Mutating a nanobody against a PilZ domain-containing protein

The target is a PilZ domain-containing protein from an Acidobacteriota bacterium, and the sequence used may be one domain of it: MLASERRQFQRVTLPQPIRAFVGPVPVYVVDASVSGLRVVHQNALPNVGTLCRLMFHWDIGPITVDCEVVHTMVHRRASAAGEKNTFHTGLRVLAADRQSEQRLRELVHVFASKARPKPNGGNGGDHS

The binder is a nanobody, numbered sequentially rather than by an antibody scheme, and starts as: QVQLQESGGGLVQPGGSLRLSCAASGFTSSIIVMRWYRQAPGEEREFVAFILVDGSKTNYADSVKGRFTISRDNGKNTLYLQMNSLKPEDTAVYFCVAGTVDQEDSWGQGTQVTVSS

In silico complex, binder last:
């Protein structure tokens, strides 16, 4: 399997994390592409390989996507009573209705374009 | 609840540097993200930078990118904003903001930064 096949979808870092839900569990979305999202959370999500539903709002409406949990990493372990672990979890997008898919595409497009200089006709090489 | 107290503001000349601090207390283990916002007189609050509390991700508003650095100490109870190459348009009240997954954001009272010759 070629590494280039795994990187074919543009992933953008959100300018700020977006509050969201995976099932009943509140999370923050921190990275997004049309095929996958990364979330940060303190309450447990389902195990790797499990299906789940991610839901959040962006701009004019909801984005609801059915996902598979791909990996979870512990970034901070609780060390005392009342403290919580902090996890990062990758979600692979499996399905979304047409409106959610379109809104997710637009979200990715908007934040990819904010990272780019103004277009100049496609020839490149402008230094002034 | 999370309580936040900013410090380190002041008067500085253009091109100068300041380091802001934000001390967090209370239920700090529930914090996932911390941010700096700023507000100039007569303007709406403007996002400046965020950091995930595990240090794995940061980002900045375009207007401060390359000049400002957000960080936390190893104890995880103090947020910093290192501000270099300051410009008059950086003049504002700077707010520390703490986010948890299940409650509204907590805001500090703010610290004034004035960049003037």
């Amino acid at each position: 399997m070629l590494a280039s096949e795994r990187r074919q979808f543009q992933r953008v870092t959100l300018p700020q994390p977006i509050r969201a839900f995976v099932g009943p569990v509140p999370v923050y979305v921190v990275d997004a592409s049309v095929s996958g999202l990364r979330v940060v959370h303190q309450n447990a999500l389902p195990n790797v390989g499990t299906l789940c539903r991610l839901m959040f709002h962006w701009d004019i409406g909801p984005i609801t996507v059915d996902c598979e949990v791909v990996h979870t990493m512990v970034h901070r372990r609780a060390s005392a009573a009342g403290e919580k672990n902090t996890f990062h979890t990758g979600l692979r997008v499996l399905a979304a209705d047409r409106q959610s898919e379109q809104r997710l595409r637009e979200l990715v497009h908007v934040f990819a374009s904010k990272a780019r200089p103004k277009p100049n006709g496609g020839n490149g090489g402008d230094h002034s | 609840q999370v309580q936040l107290q900013e410090s380190g503001g002041g008067l500085v000349q253009p091109g100068g540097s300041l380091r802001l601090s934000c001390a967090a207390s209370g239920f700090t283990s529930s914090i996932i993200v911390m941010r700096w916002y700023r507000q100039a007189p007569g303007e709406e609050r403007e996002f400046v930078a965020f950091i995930l509390v595990d240090g794995s991700k940061t980002n900045y508003a375009d207007s401060v990118k390359g000049r400002f650095t957000i960080s936390r100490d190893n104890g995880k109870n103090t947020l910093y904003l290192q501000m270099n190459s300051l410009k008059p348009e950086d003049t504002a009240v700077y707010f520390c903001v703490a986010g948890t997954v299940d409650q509204e954001d907590s805001w500090g009272q703010g610290t004034q930064v004035t960049v003037s010759s």

The site spans target strands carrying Arg19, Tyr28, Asp31 and His88, and loops carrying Gln16, Gln42 and His75. All structures and changes in binding described here are computed, and none is confirmed by measurement. Each mutant is compared with the reference, the best design so far, and its mutations carry forward only if it becomes the new reference.

Ser29→Phe alters a binder CDR1 residue that makes a backbone hydrogen bond to target Gln42. When it is introduced into the reference, predicted binding is greatly weakened. No reliable binding pose emerges, so we can only infer that a large hydrophobic ring suits this polar spot poorly.

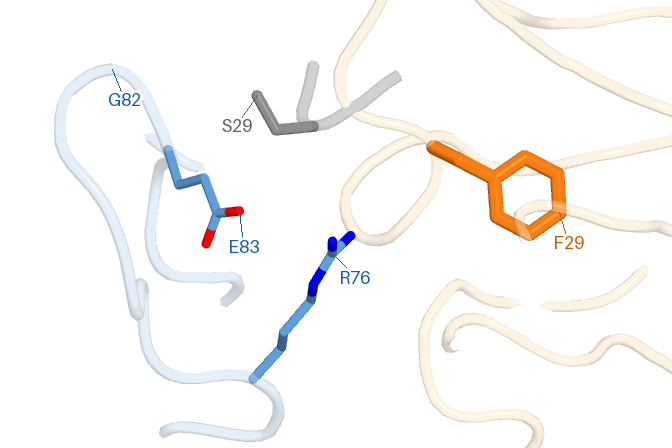
Ser29→Phe, with the old side chain gray, the new one orange, and target Arg76, Gly82 and Glu83 blue. In every panel, a dashed line is a polar contact in that particular model; the text follows the consensus of the predictions, so the two can differ.

Asn59→Ser shortens a CDR2 residue that grazes target Leu14 and Pro15. In this mutant, predicted recognition of the target is poorer. The nanobody cannot be placed with confidence, which such faint original contacts do not explain.

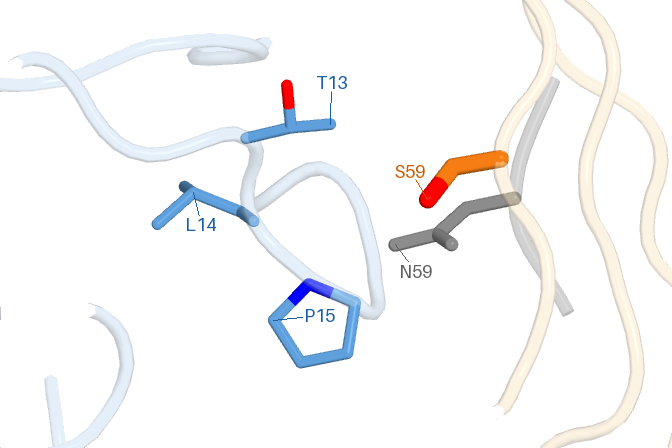
Asn59→Ser beside target Thr13, Leu14 and Pro15.

Asp54→Leu and Ser56→Glu come together in CDR2. Asp54 rests against target His75 and hydrogen-bonds to His88, while Ser56 only brushes both. Should these mutations be made, recognition is expected to deteriorate sharply. The pose becomes uncertain. Leucine cannot supply aspartate's side-chain hydrogen bond, but the longer glutamate could also be responsible.

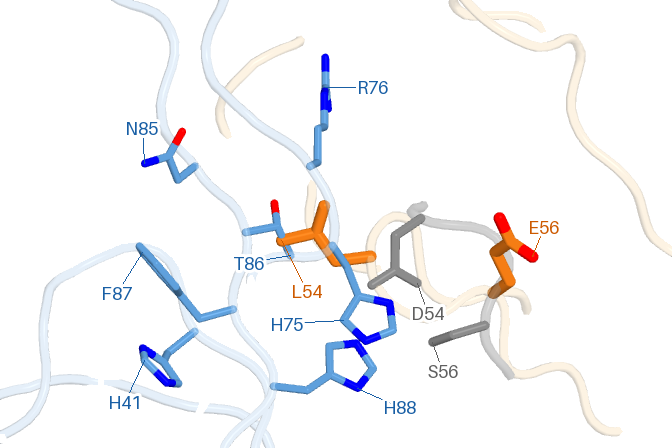
Asp54→Leu and Ser56→Glu near target His75, Arg76, Thr86 and His88.

Asp102→Asn and Gln103→Phe change CDR3. Asp102 lightly touches target Arg19 and Pro26, and Gln103 makes a backbone hydrogen bond to Arg19. When both are introduced, predicted binding improves, and this mutant becomes the reference. Phe103 keeps the backbone bond and lies against target Arg19, Phe21, Pro26, Val27 and Tyr28. Asn102 only grazes Pro26, and binder Thr100 loses its bond to Arg19. Covering a largely hydrophobic patch with a ring is a plausible reason, though neither mutation is tested alone.

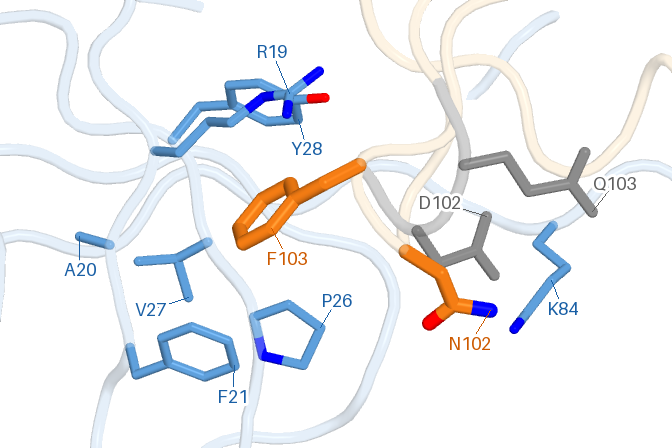
Asp102→Asn and Gln103→Phe with target Arg19, Phe21, Pro26 and Tyr28.

Ser29→Thr adds a methyl group to the CDR1 serine that has a backbone bond to target Gln42. In this mutant, modelled recognition is about the same, and the reference stays. Threonine contacts target Gly82 and Glu83 in place of that bond, apparently an even trade.

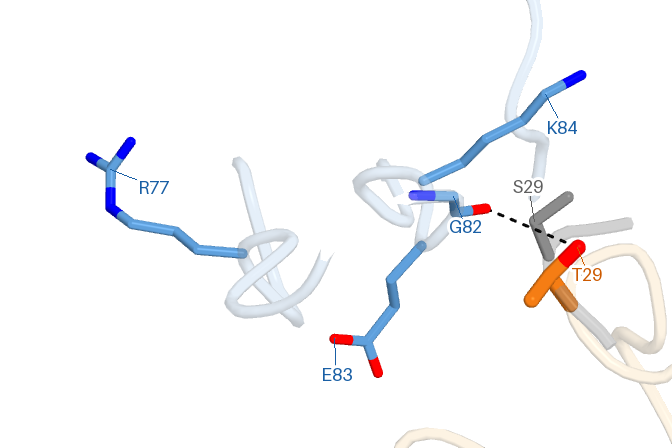
Ser29→Thr beside target Gly82, Glu83 and Lys84.

Asn102→Ile replaces a CDR3 residue that just reaches target Pro26. Should it be made, recognition is predicted to deteriorate. Isoleucine finds no lasting contact, although binder Val33 and Phe47 gain packing against target Pro17 and Pro15, respectively. The cost may come from leaving a hydrophobic side chain without a partner.

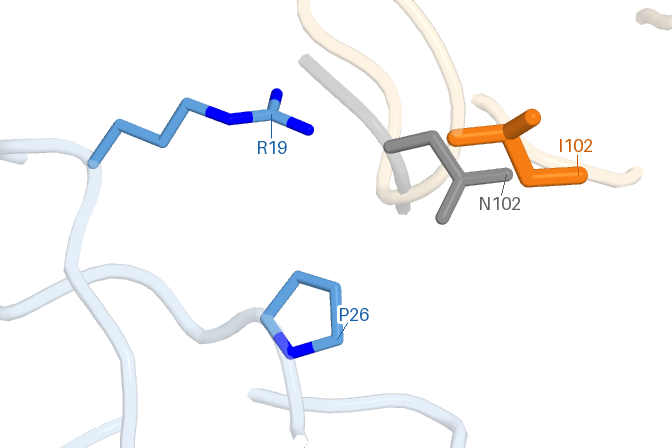
Asn102→Ile near target Arg19 and Pro26.

Ser29→His puts a polar ring at the CDR1 position whose backbone bonds to target Gln42. When it is introduced, predicted binding is essentially unchanged, so serine stays. Histidine instead hydrogen-bonds to the backbone of target Gly82 and leans on Gly82 and Glu83. Target Arg76 gains contact with binder Asp54 but also nears the like-charged binder Arg72, so gains and costs may cancel.

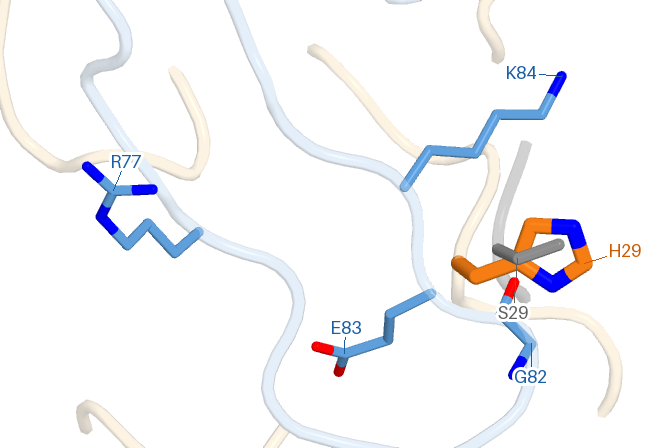
Ser29→His beside target Gly82, Glu83 and Lys84.

Val101→Ser changes a CDR3 residue that, in the current reference, sits against target Gln42. In this mutant, predicted recognition is far better, and it becomes the reference. Serine keeps the contact and adds a hydrogen bond to Gln42. Neighboring Asn102 gains one to target Asn43, although Phe103 loses its backbone bond to Arg19. A small hydroxyl side chain probably suits this amide-rich target loop better than valine's methyl groups do.

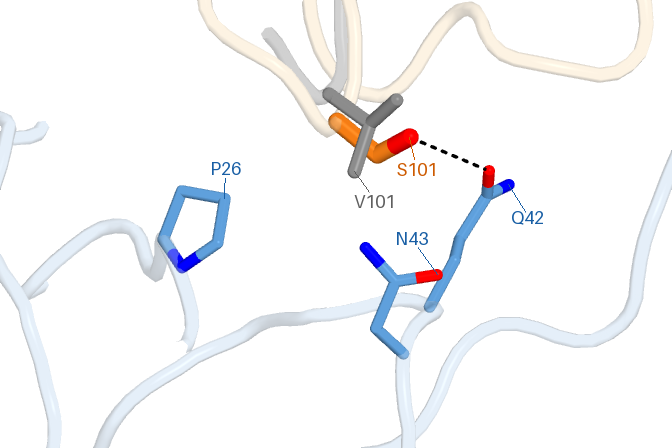
Val101→Ser with target Pro26, Gln42 and Asn43.

Ser29→Tyr, Asp54→Trp and Ser101→Val span all three CDRs. Ser29 now makes backbone bonds with target Gln42 and Lys84 and lies along Gly82 to Lys84. Asp54 engages His75 and His88, and Ser101 bonds to Gln42. Should all three be made, recognition is expected to deteriorate severely. No dependable pose is found. Replacing small hydrogen-bonding residues with bulkier, more hydrophobic ones is the likely problem, but their shares cannot be separated.

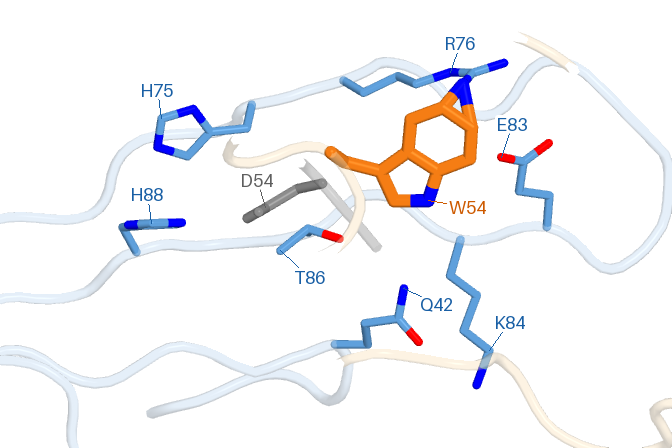
Asp54→Trp near target His75, Arg76, Thr86 and His88.

Val33→Leu lengthens a CDR1 side chain resting on target Tyr28. When it is introduced, computed binding is left much the same, and the reference stands. Leucine also reaches target Pro17, binder Val53 meets Arg77, and Phe103 regains its bond to Arg19. These gains may be offset as binder Ser29 loses contact with Glu83 and Asn102 loses its bond to Asn43.

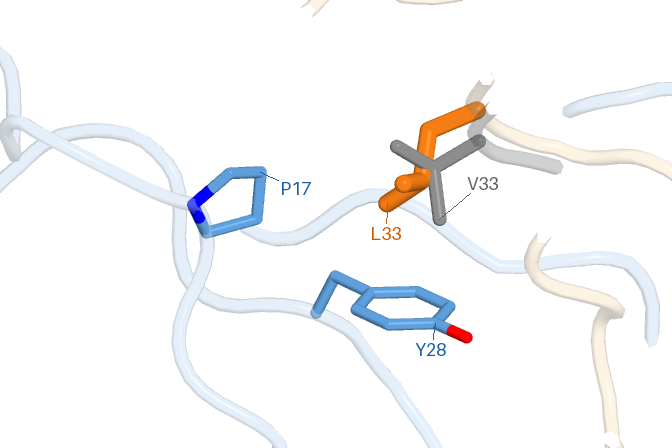
Val33→Leu with target Pro17 and Tyr28.

Ser29→Gly and Ser30→Ile in CDR1 accompany Phe103→Trp in CDR3. Ser29 holds target Gln42 and the Gly82 to Lys84 stretch, Ser30 skims Gln42, and Phe103 covers the patch around Phe21. In this mutant, predicted recognition is poorer. Tryptophan still covers the patch and bonds to Arg19 and the Val27 backbone, but Gly29 keeps only the Gln42 bond and Ile30 makes marginal contact. Lost loop contacts may outweigh anything the larger ring adds, though no mutation is isolated.

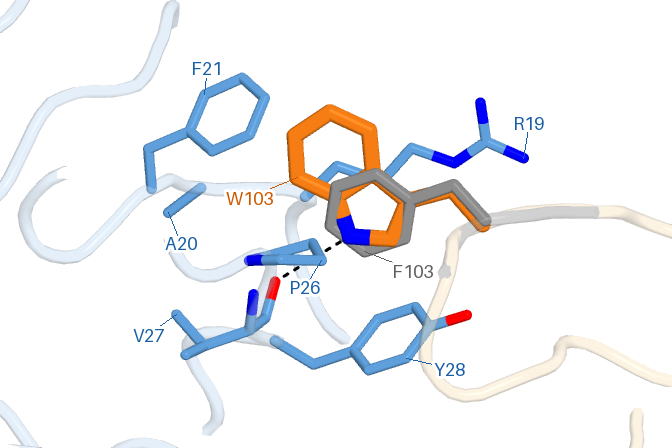
Phe103→Trp among target Arg19, Phe21, Pro26, Val27 and Tyr28.

Val33→Leu returns, with Leu52→Ile and Thr58→Asn in CDR2. Val33 contacts target Tyr28, Leu52 grazes Pro17, Val30, Val40 and His88, and Thr58 has no stable target contact. Should these be made, recognition is predicted to improve, and all three pass into the reference. Leu33 adds contact with Pro17, Ile52 still touches only lightly, and Asn58 remains unengaged. Binder Phe103 recovers its bond to Arg19, while Ser29 loses Glu83, and Arg35 loses its bond to Gln16 and approaches the like-charged Arg19. Since Val33→Leu alone is neutral, the gain seems to need at least one CDR2 mutation, but the contacts do not show why.

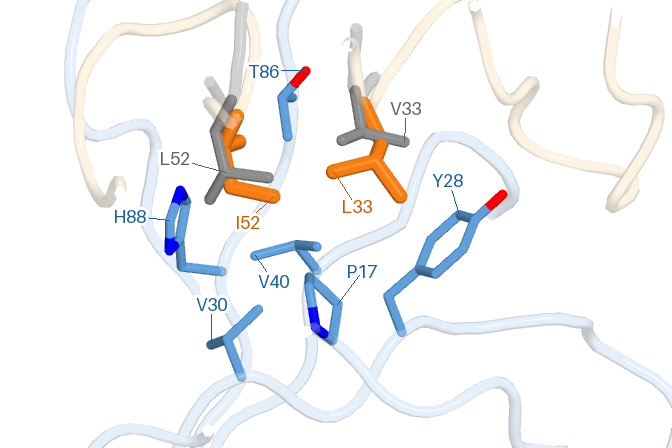
Val33→Leu and Leu52→Ile with target Pro17, Tyr28, Val30 and Val40.

Ile32→Phe and Phe103→Ile exchange side chains between CDR1 and CDR3. Ile32 nestles against target Tyr28, His41 and Gln42, and Phe103 spans the Phe21 patch. When both are introduced, predicted binding is much weaker, with no trustworthy pose. A ring may crowd position 32, isoleucine may cover too little at 103, or both.

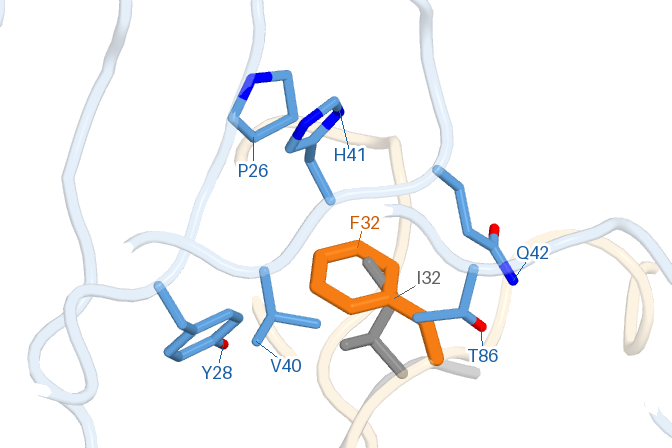
Ile32→Phe near target Tyr28, His41 and Gln42.

Ser101→Asn alters the CDR3 residue that touches and hydrogen-bonds to target Gln42. In this mutant, modelled recognition is intact but no better, so serine stays. Asparagine keeps both interactions, suggesting that either polar group can serve. Elsewhere, binder Ile31 and Arg35 gain bonds to target Gln42 and Gln16, while Asn102 loses its bond to Asn43 and Lys57 nears the like-charged target Arg38.

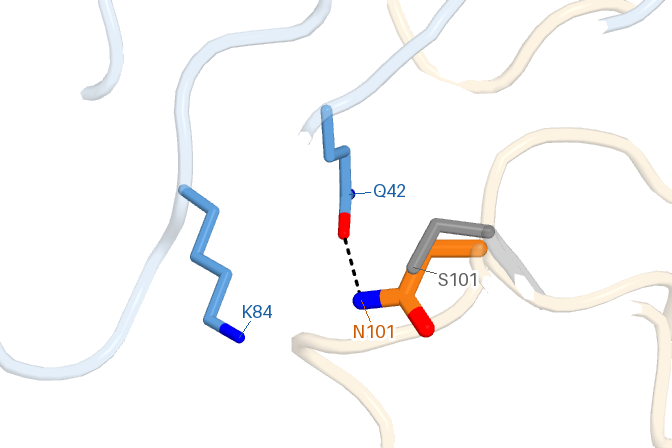
Ser101→Asn beside target Gln42 and Lys84.

Ser101→Thr, Asn102→His and Phe103→Tyr replace CDR3 residues that engage target Gln42, Asn43 and the Phe21 patch, respectively. Should they be made together, recognition is expected to deteriorate greatly. The pose shifts, Thr101 and His102 lack the bonds to Gln42 and Asn43, and Tyr103 packs against Phe21 alone, although it and His102 make backbone bonds to Arg19. Chemically modest changes can apparently combine to unseat a loop.

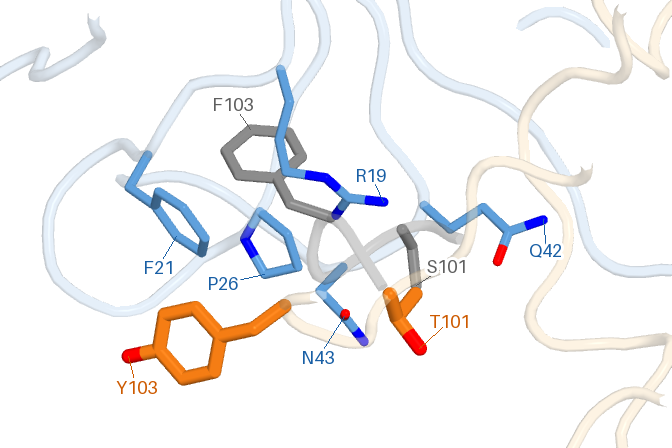
Ser101→Thr and Phe103→Tyr with target Arg19, Phe21, Pro26, Gln42 and Asn43.

Ser30→Asn in CDR1 and Gly99→Leu in CDR3 enlarge residues that scarcely reach target Gln42 and Tyr28, respectively. When both are introduced, predicted binding is weakened. Asn30 bonds to target Lys84 and Leu99 meets Tyr28, but binder Asp54 and Ser56 lose contact with Thr86 and His75. The new contacts may come at the expense of CDR2's fit.

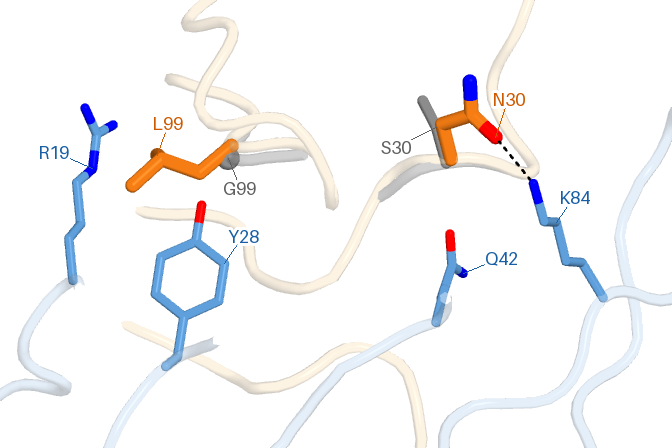
Ser30→Asn and Gly99→Leu with target Arg19, Tyr28, Gln42 and Lys84.

Asp54→Asn removes the charge from a CDR2 residue that lies against target His75 and Thr86, hydrogen-bonds to His88 and makes a backbone bond to Arg76. In this mutant, predicted recognition is far poorer. The nanobody shifts, leaving Asn54 only packing against Arg76, while binder Ser29 and Asn102 lose contacts with Lys84 and Asn43. Because asparagine is nearly the same size, the carboxylate itself probably matters among these histidines and the arginine.

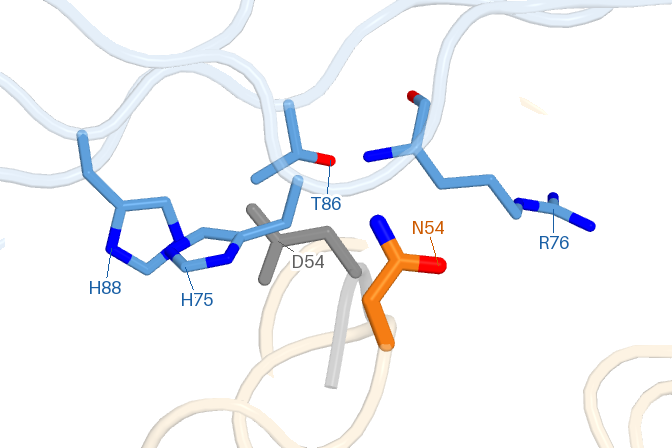
Asp54→Asn with target His75, Arg76, Thr86 and His88.

The best design overall carries Val33→Leu, Leu52→Ile, Thr58→Asn, Val101→Ser, Asp102→Asn and Gln103→Phe. It has a confidently modelled interface and is predicted to bind far better than the starting nanobody: QVQLQESGGGLVQPGGSLRLSCAASGFTSSIILMRWYRQAPGEEREFVAFIIVDGSKNNYADSVKGRFTISRDNGKNTLYLQMNSLKPEDTAVYFCVAGTSNFEDSWGQGTQVTVSS

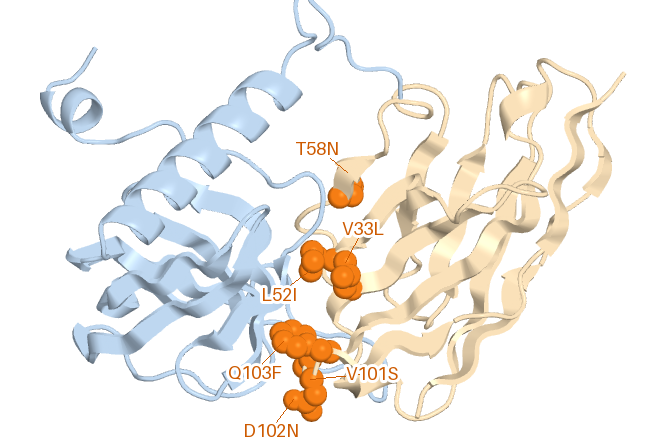
The whole final complex, with the target pale blue, the binder pale orange and the side chains that differ from the start as orange spheres.

Against this target, the predictions favor a CDR3 that pairs hydrophobic packing with polar contacts: phenylalanine at 103 over target Phe21, Pro26 and Tyr28, serine or asparagine at 101 bonding to Gln42, and asparagine rather than isoleucine at 102, beside Asn43. In CDR2 they strongly favor aspartate at 54, facing target His75, Arg76 and His88. In CDR1 they favor aliphatic side chains at 32 and 33 against Tyr28, and a polar residue such as serine, threonine or histidine at 29. Salt bridges from binder Lys57 to target Asp31 and from binder Asp105 to target Arg19 appear in both the starting and final designs, though no mutant tests them.

The predictions disfavor phenylalanine at 29, losing the charge at 54 and valine at 101. Every mutant that replaces Phe103 also fares worse, although always alongside other mutations. Added bulk deserves caution even where it makes new contacts, because it may loosen another loop's fit.